Our target today is the cellobiose-specific PTS system IIA component from Lactococcus, and the binder is a 71-residue minibinder.

Target sequence: MSDKYENPTSDEYMEVVMGIIMSGGNAKGLAFQAIQQAKEGNFAEAEQSLTDASNELRNAHDVQTDLLTRLAQGEKIGWNLYMVHAQDHLMNAITFKDLAVELVGQEKRIQALENK
Starting binder: NRLKEAIELAKKAETPEEFFKLAKKAAEFLGKPQELYESMIILADVMERLGIVGEEFKNLEEYFREVVENQ

Every effect I report rests on how a structure prediction model scored the interface, so structures and outcomes alike are computed, not measured.

The first round was P33V + E38H. When you put P33V + E38H into the binder, predicted affinity for the target falls a long way. Both positions are on the binder's helix 3. Pro33 sat at the edge, just grazing the target's Asp11, while Glu38 lay against the target's Tyr82. With both edits in, the model no longer settled on a trustworthy placement, so there are no new contacts to read and no way to divide the blame. The starting design stayed the running best.

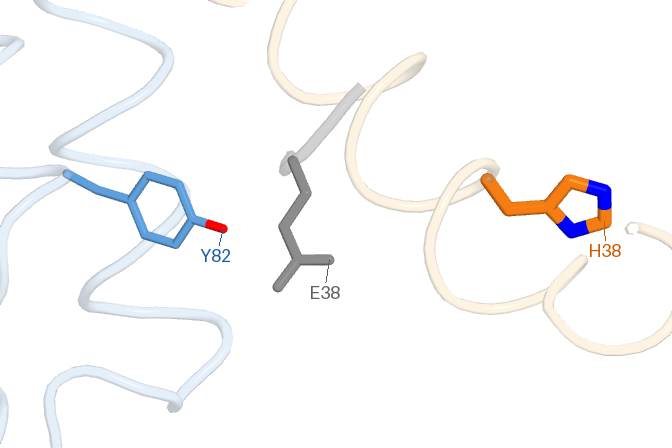
Close-up of E38H laid onto the earlier design's pose, with the old side chain in gray, the new one in orange and the target's Tyr82 in blue. Throughout, dashed lines are the polar contacts of just the one model drawn; the discussion ignores those that don't recur across predictions.

Round two was F57Y + R65M, both on the binder's helix 4. Relative to the running best, F57Y + R65M makes the binder a poorer predicted binder of the target. Phe57 had rested on the target's Met22 and Gly25. Tyr57 kept those, added Asn26, and its side chain hydrogen-bonded to the backbone of Met22. Arg65, though, had held a salt bridge with the target's Glu15, and Met65 only grazed that residue. Methionine carries no charge to pair with an acid, which may be what cost the design. Elsewhere, the binder's Tyr37 also lost its hydrogen bond to Glu15. The starting design stood.

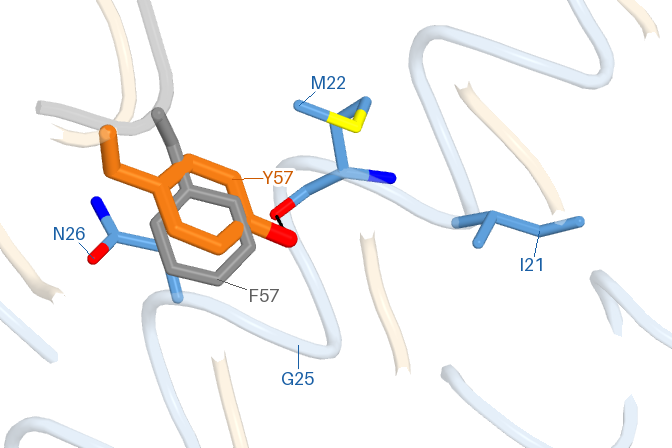
Close-up of F57Y, with the old binder laid onto the new pose and the target's Ile21, Met22, Gly25 and Asn26 drawn.

Next came Y37W + M40Q + E61K. Under Y37W + M40Q + E61K, the modelled interface with the target becomes much weaker. On helix 3, Tyr37 had nestled among the target's Asp11, Met14, Glu15 and Met18, with a hydrogen bond to Glu15. Met40, on the same helix, covered Met18 and Met22, and so did Glu61 from helix 4. The new complex had no reliable pose. Putting polar glutamine against two oily methionines may have hurt, but three edits moved together and none can be singled out. Nothing was carried forward.

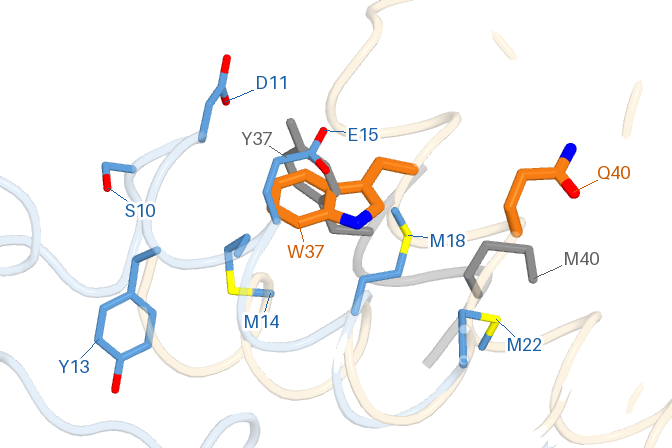
Close-up of Y37W and M40Q laid onto the earlier design's pose, with target residues including Asp11, Met14, Glu15, Met18 and Met22.

Then Y37W + G54F + F57W, still on the starting design. Binding strength for the Y37W + G54F + F57W variant seems, by prediction, far lower than for the running best. You've met Tyr37 and Phe57. Gly54 is in the loop between helices 3 and 4, where its backbone hydrogen-bonded to the backbone of the target's Gly25. Once again the model found no dependable placement. All three edits add bulk, and a phenylalanine where glycine had been may simply have crowded a close backbone contact. The running best didn't change.

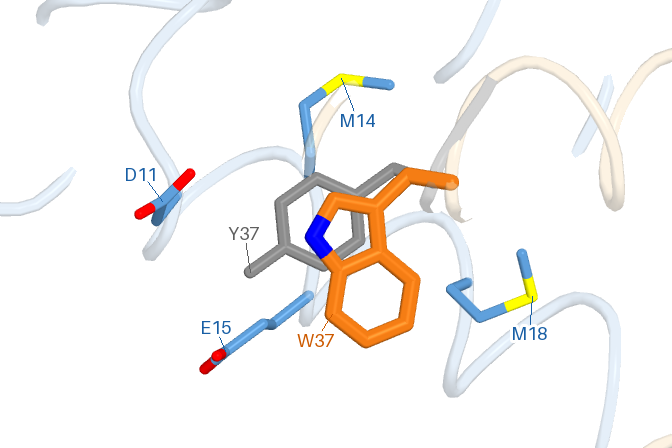
Close-up of Y37W, with the target's Asp11, Met14, Glu15 and Met18 drawn.

In round five the edits were Y37N + E48F + E61A. Bottom line on Y37N + E48F + E61A: much poorer predicted binding. Glu48, toward the end of helix 3, had paired its charge with the target's Lys28 and hydrogen-bonded to His89. Phenylalanine can do no such pairing, asparagine at 37 has no ring to lay over the target's methionines, and alanine at 61 is short. Any of these could have mattered. The pose was too uncertain to say which, and the starting design was kept.

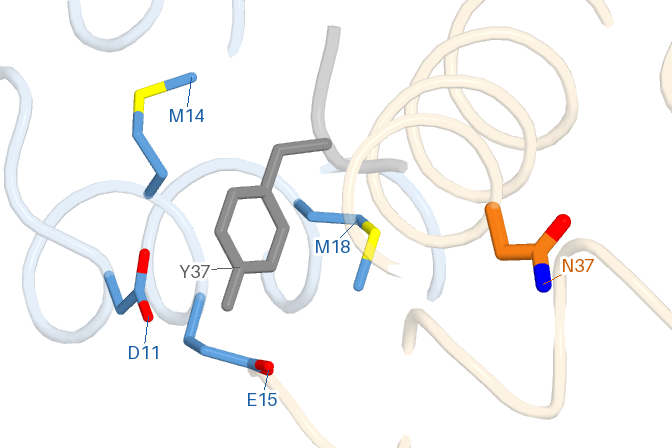
Close-up of Y37N laid onto the earlier design's pose, with the target's Asp11, Met14, Glu15 and Met18 drawn.

Round six was a single edit, F57R. When you put F57R into the binder, predicted affinity for the target rises. Arg57 still lay along Met22 and Gly25 of the target, reached Asn26 as well, and used its side chain to hydrogen-bond to the backbone of Met22. That came at a price: the binder's Gly54 and Glu55 lost backbone hydrogen bonds, and Lys58 lost its contact with Met22. My inference is that a long, polar side chain suits this partly exposed patch. Still, Tyr57 had shown the same contacts beside R65M, so the contacts alone don't settle it. F57R was carried forward.

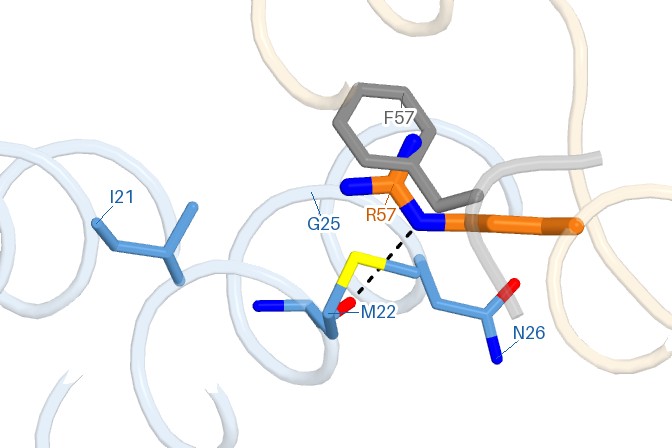
Close-up of F57R, with the target's Ile21, Met22, Gly25 and Asn26 drawn.

On that new background came another single edit, Y37L. Relative to the running best, Y37L makes the binder a far poorer predicted binder of the target. Leu37 still touched the target's Met14, Glu15 and Met18, but it lost Asp11 and the hydrogen bond to Glu15. The neighboring Leu36 also came away from Met18. Leucine is oily, but it has neither the ring nor the hydroxyl of tyrosine, and losing one or both probably explains the drop. With only one edit, the effect belongs to position 37. The F57R design remained the running best.

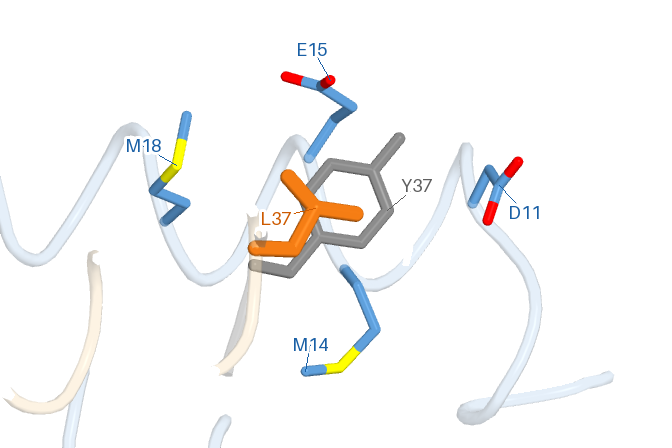
Close-up of Y37L, with the target's Asp11, Met14, Glu15 and Met18 drawn.

Round eight was P33K + E48D. Under P33K + E48D, the modelled interface with the target becomes stronger. Lys33 did no more than brush the target's Asp11, as proline had, though its positive charge at least suits an acidic neighbor. Asp48, one carbon shorter than glutamate, gave up the salt bridge with the target's Lys28 and only skimmed Gly25 and His89. So the visible contacts shrank while the prediction improved, and they don't explain why. Both edits were carried forward together.

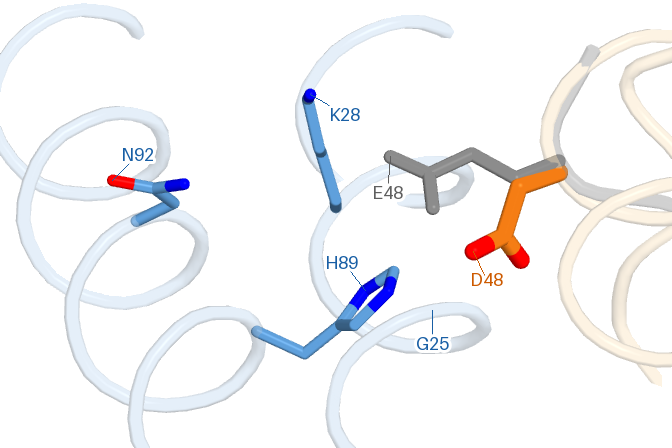
Close-up of E48D, with the target's Gly25, Lys28, His89 and Asn92 drawn.

Next, Y37F + R57Q. Binding strength for the Y37F + R57Q variant seems, by prediction, lower than for the running best. Phe37 kept all four of tyrosine's neighbors on the target, Asp11, Met14, Glu15 and Met18, and lost only the hydrogen bond to Glu15. Gln57 gave up more: it touched Met22 alone, without the bond to that residue's backbone. Glutamine is shorter than arginine and uncharged, so it may cover this patch less well, but the two edits weren't separated. Arg57 and Tyr37 both stayed.

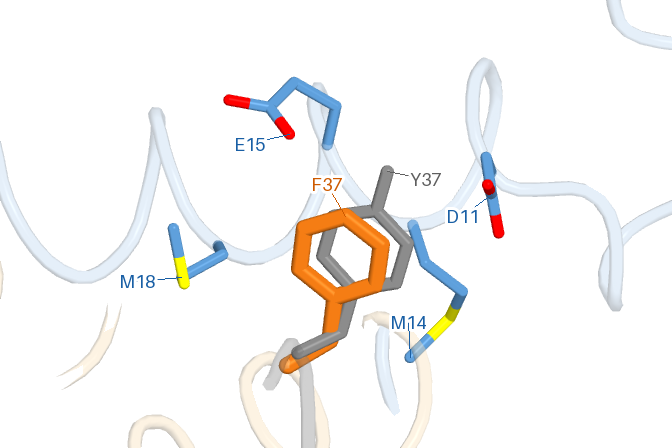
Close-up of Y37F, with the target's Asp11, Met14, Glu15 and Met18 drawn.

Round ten was R57Y + K58E + E62K, all on helix 4. Bottom line on R57Y + K58E + E62K: poorer predicted binding. Tyr57 still lay against the target's Met22, Gly25 and Asn26, but made no hydrogen bond this time. Glu58 replaced a lysine with no steady contact and ended up near the target's Glu56. Two negative charges side by side should repel, so that's a reasonable suspect. Residue 62 touched nothing on the target before or after. The running best was unchanged.

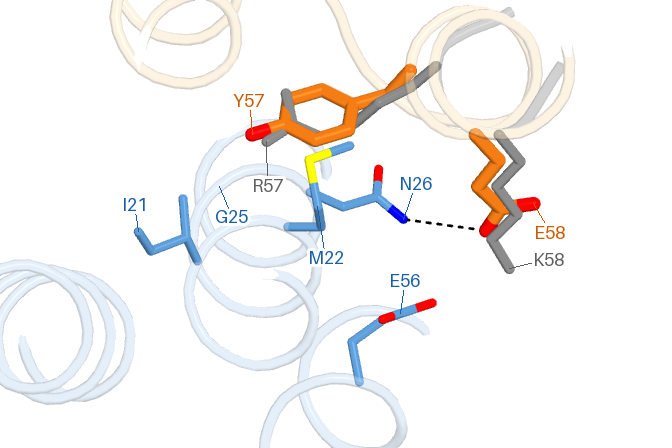
Close-up of R57Y and K58E, with the target's Ile21, Met22, Gly25, Asn26 and Glu56 drawn.

Then L36E + Y37W. When you put L36E + Y37W into the binder, predicted affinity for the target falls. Leu36 had lightly touched the target's Met18; Glu36 sat close to Glu15, acid facing acid. Trp37 held on to Met14 and Met18 but lost Asp11, Glu15 and the hydrogen bond. The binder's Lys33 did gain a salt bridge with Glu15, yet Asp45 lost its hydrogen bonds to the target's His85 and His89. Like-charge repulsion at 36 probably contributed, alongside whatever the tryptophan did. Neither edit was kept.

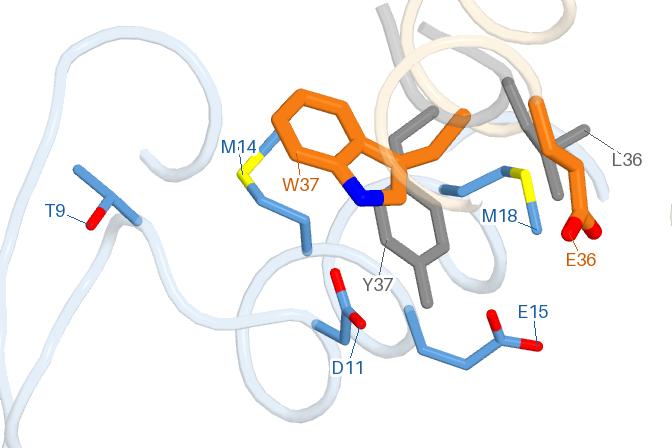
Close-up of Y37W and L36E, with the target's Thr9, Asp11, Met14, Glu15 and Met18 drawn.

Round twelve was L36F + Y37F + E38D. Relative to the running best, L36F + Y37F + E38D makes the binder a roughly equivalent predicted binder of the target. Phe36 settled more firmly on the target's Met18. Phe37 again kept its four neighbors without the hydrogen bond, and Asp38 traded glutamate's packing against Tyr82 for a hydrogen bond to it. One reading is that an aromatic ring at 37 can manage without its hydroxyl, though a gain elsewhere might have masked a loss. The running best stayed as it was.

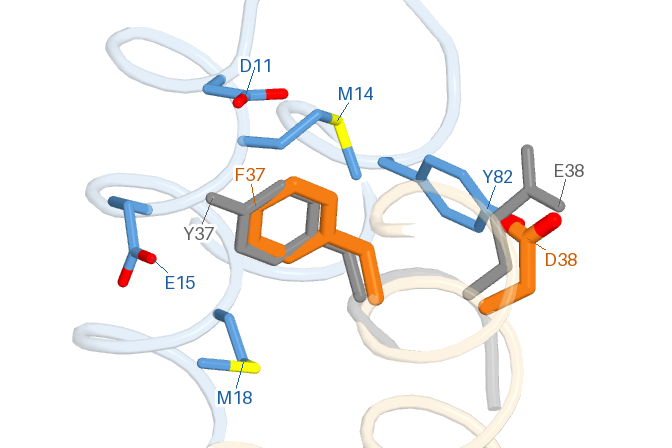
Close-up of Y37F and E38D, with the target's Asp11, Met14, Glu15, Met18 and Tyr82 drawn.

Next up, E28Q + D48E. Under E28Q + D48E, the modelled interface with the target becomes neither stronger nor weaker, to within a small margin. Residue 28, on helix 2, had no steady contact with the target in either form. Glu48 recovered the salt bridge with the target's Lys28 that aspartate had given up. Opposite charges met again and the prediction hardly moved, so that bridge may be worth little here. Asp48 was retained.

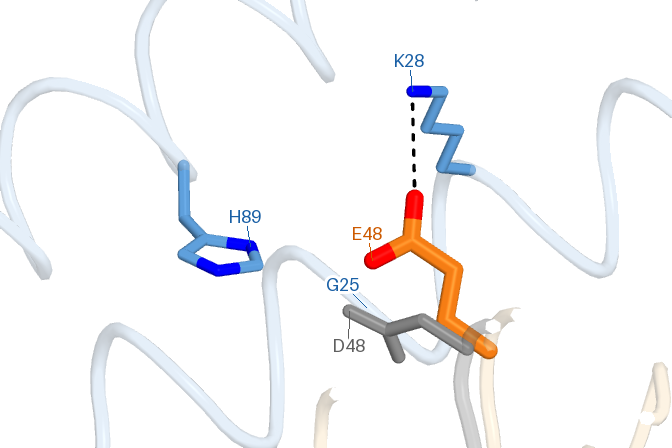
Close-up of D48E, with the target's Gly25, Lys28 and His89 drawn.

Round fourteen was E38V + I41V + D48M. Binding strength for the E38V + I41V + D48M variant seems, by prediction, far lower than for the running best. Val38 still leaned on the target's Tyr82. Ile41, in the middle of helix 3, had covered Ile21 and Tyr82; the smaller valine kept only Ile21. Met48 actually gained contact with Lys28 and His89. Lost bulk at 41 may be part of it, but these contacts don't account for so large a drop. All three edits were dropped.

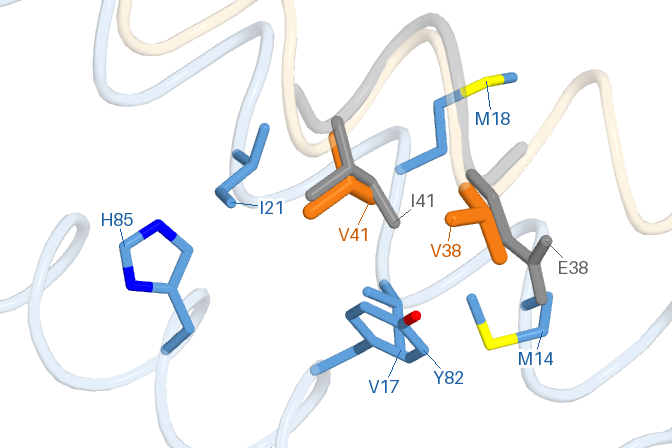
Close-up of I41V and E38V, with the target's Met14, Val17, Met18, Ile21, Tyr82 and His85 drawn.

Then K32T + E61L. Bottom line on K32T + E61L: predicted binding essentially unaffected. Residue 32, in the loop before helix 3, had no steady contact with the target either way. Leu61 covered the target's Met18 just as Glu61 had, perhaps because glutamate was already using the carbon part of its side chain there. The binder's Lys33 also picked up a salt bridge with Asp11, with no visible benefit. The running best carried on unchanged.

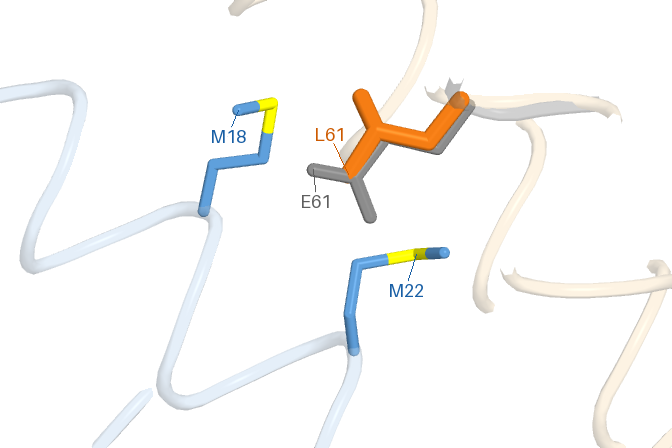
Close-up of E61L, with the target's Met18 and Met22 drawn.

Round sixteen was E38W + G54L. When you put E38W + G54L into the binder, predicted affinity for the target falls a long way. In the running best, Glu38 lay against the target's Tyr82, and the backbone of Gly54 hydrogen-bonded to Asn26. Neither contact could be followed, because the new pose wasn't reliable. Both replacements are much larger, and crowding is a fair guess, especially where glycine's backbone came close to the target. Glu38 and Gly54 stayed.

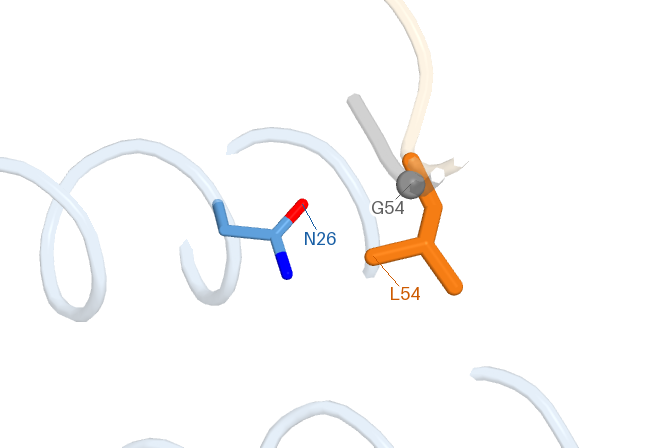
Close-up of G54L laid onto the earlier design's pose, with the target's Asn26 drawn.

Next, E38A + I41E + R57K. Relative to the running best, E38A + I41E + R57K makes the binder a far poorer predicted binder of the target. The model lost its confident placement again. Ile41 had been sitting on the target's Ile21 and Tyr82, and a charged glutamate is a bad match for such an oily spot. That's the likeliest culprit, though alanine at 38 and lysine at 57 came with it. None was carried forward.

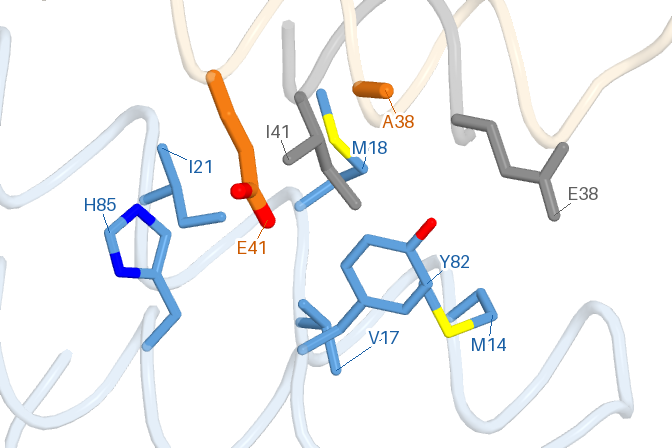
Close-up of I41E and E38A, with the target's Met14, Val17, Met18, Ile21, Tyr82 and His85 drawn.

Round eighteen was Y37F + D45E + E62K. Under Y37F + D45E + E62K, the modelled interface with the target becomes stronger. Phe37 kept Asp11, Met14, Glu15 and Met18, again without the hydrogen bond. Glu45 merely brushed the target's His85 and His89, where aspartate had hydrogen-bonded to both. Lys62 had no steady contact, and Leu36 regained Met18. On paper that's a net loss of polar contacts, so they don't explain the gain. All three edits were kept.

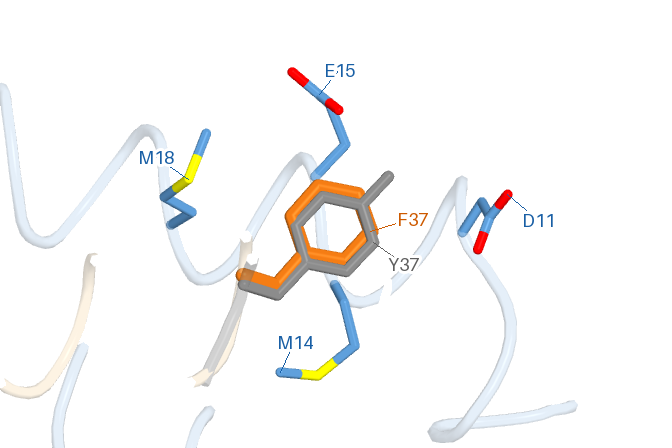
Close-up of Y37F, with the target's Asp11, Met14, Glu15 and Met18 drawn.

That was the last round, and its design is the overall best, predicted to bind far better than the start. It carries P33K, Y37F, D45E, E48D, F57R and E62K.

Final binder: NRLKEAIELAKKAETPEEFFKLAKKAAEFLGKKQELFESMIILAEVMDRLGIVGEERKNLEKYFREVVENQ

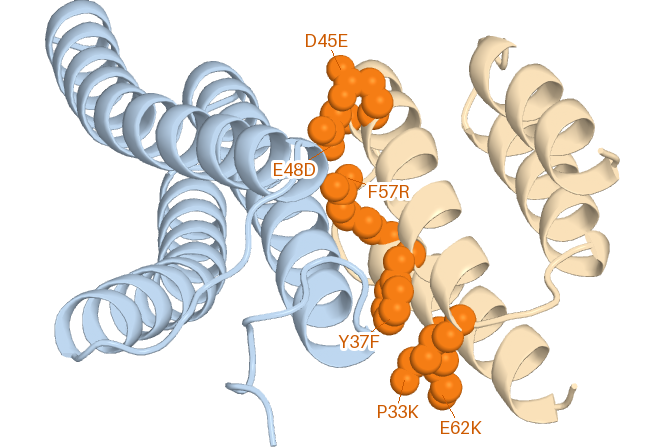
The whole final complex, with the target in pale blue, the binder in pale orange and the side chains that differ from the start as orange spheres.

So what does this target want from a binder? The predictions favor a helix 3 that lays oily side chains over the target's Met14, Met18, Ile21, Met22 and Tyr82. Position 37 wants a single aromatic ring: phenylalanine served in the best design, leucine alone did serious harm, and tryptophan and asparagine appeared only in losing combinations. Keep methionine at 40 and isoleucine at 41; polar, charged or smaller replacements there all came in rounds that lost. At 36, leucine or phenylalanine looks safe, while glutamate risks the target's Glu15.

On helix 4, arginine at 57 is the clearest gain, since it was tested alone against phenylalanine. Basic residues also suit the target's acids: Arg65 beside Glu15, Lys58 beside Glu56, and perhaps Lys33 near Asp11. Avoid adding acids there. Keep glycine at 54, where both bulky replacements were in rounds that fell badly. At 38, glutamate or aspartate is the safer choice, and at 48 either acid was tolerated. Leucine did no harm at 61. As for D45E and E62K, they came in with a winning round, but nothing shows what either does by itself.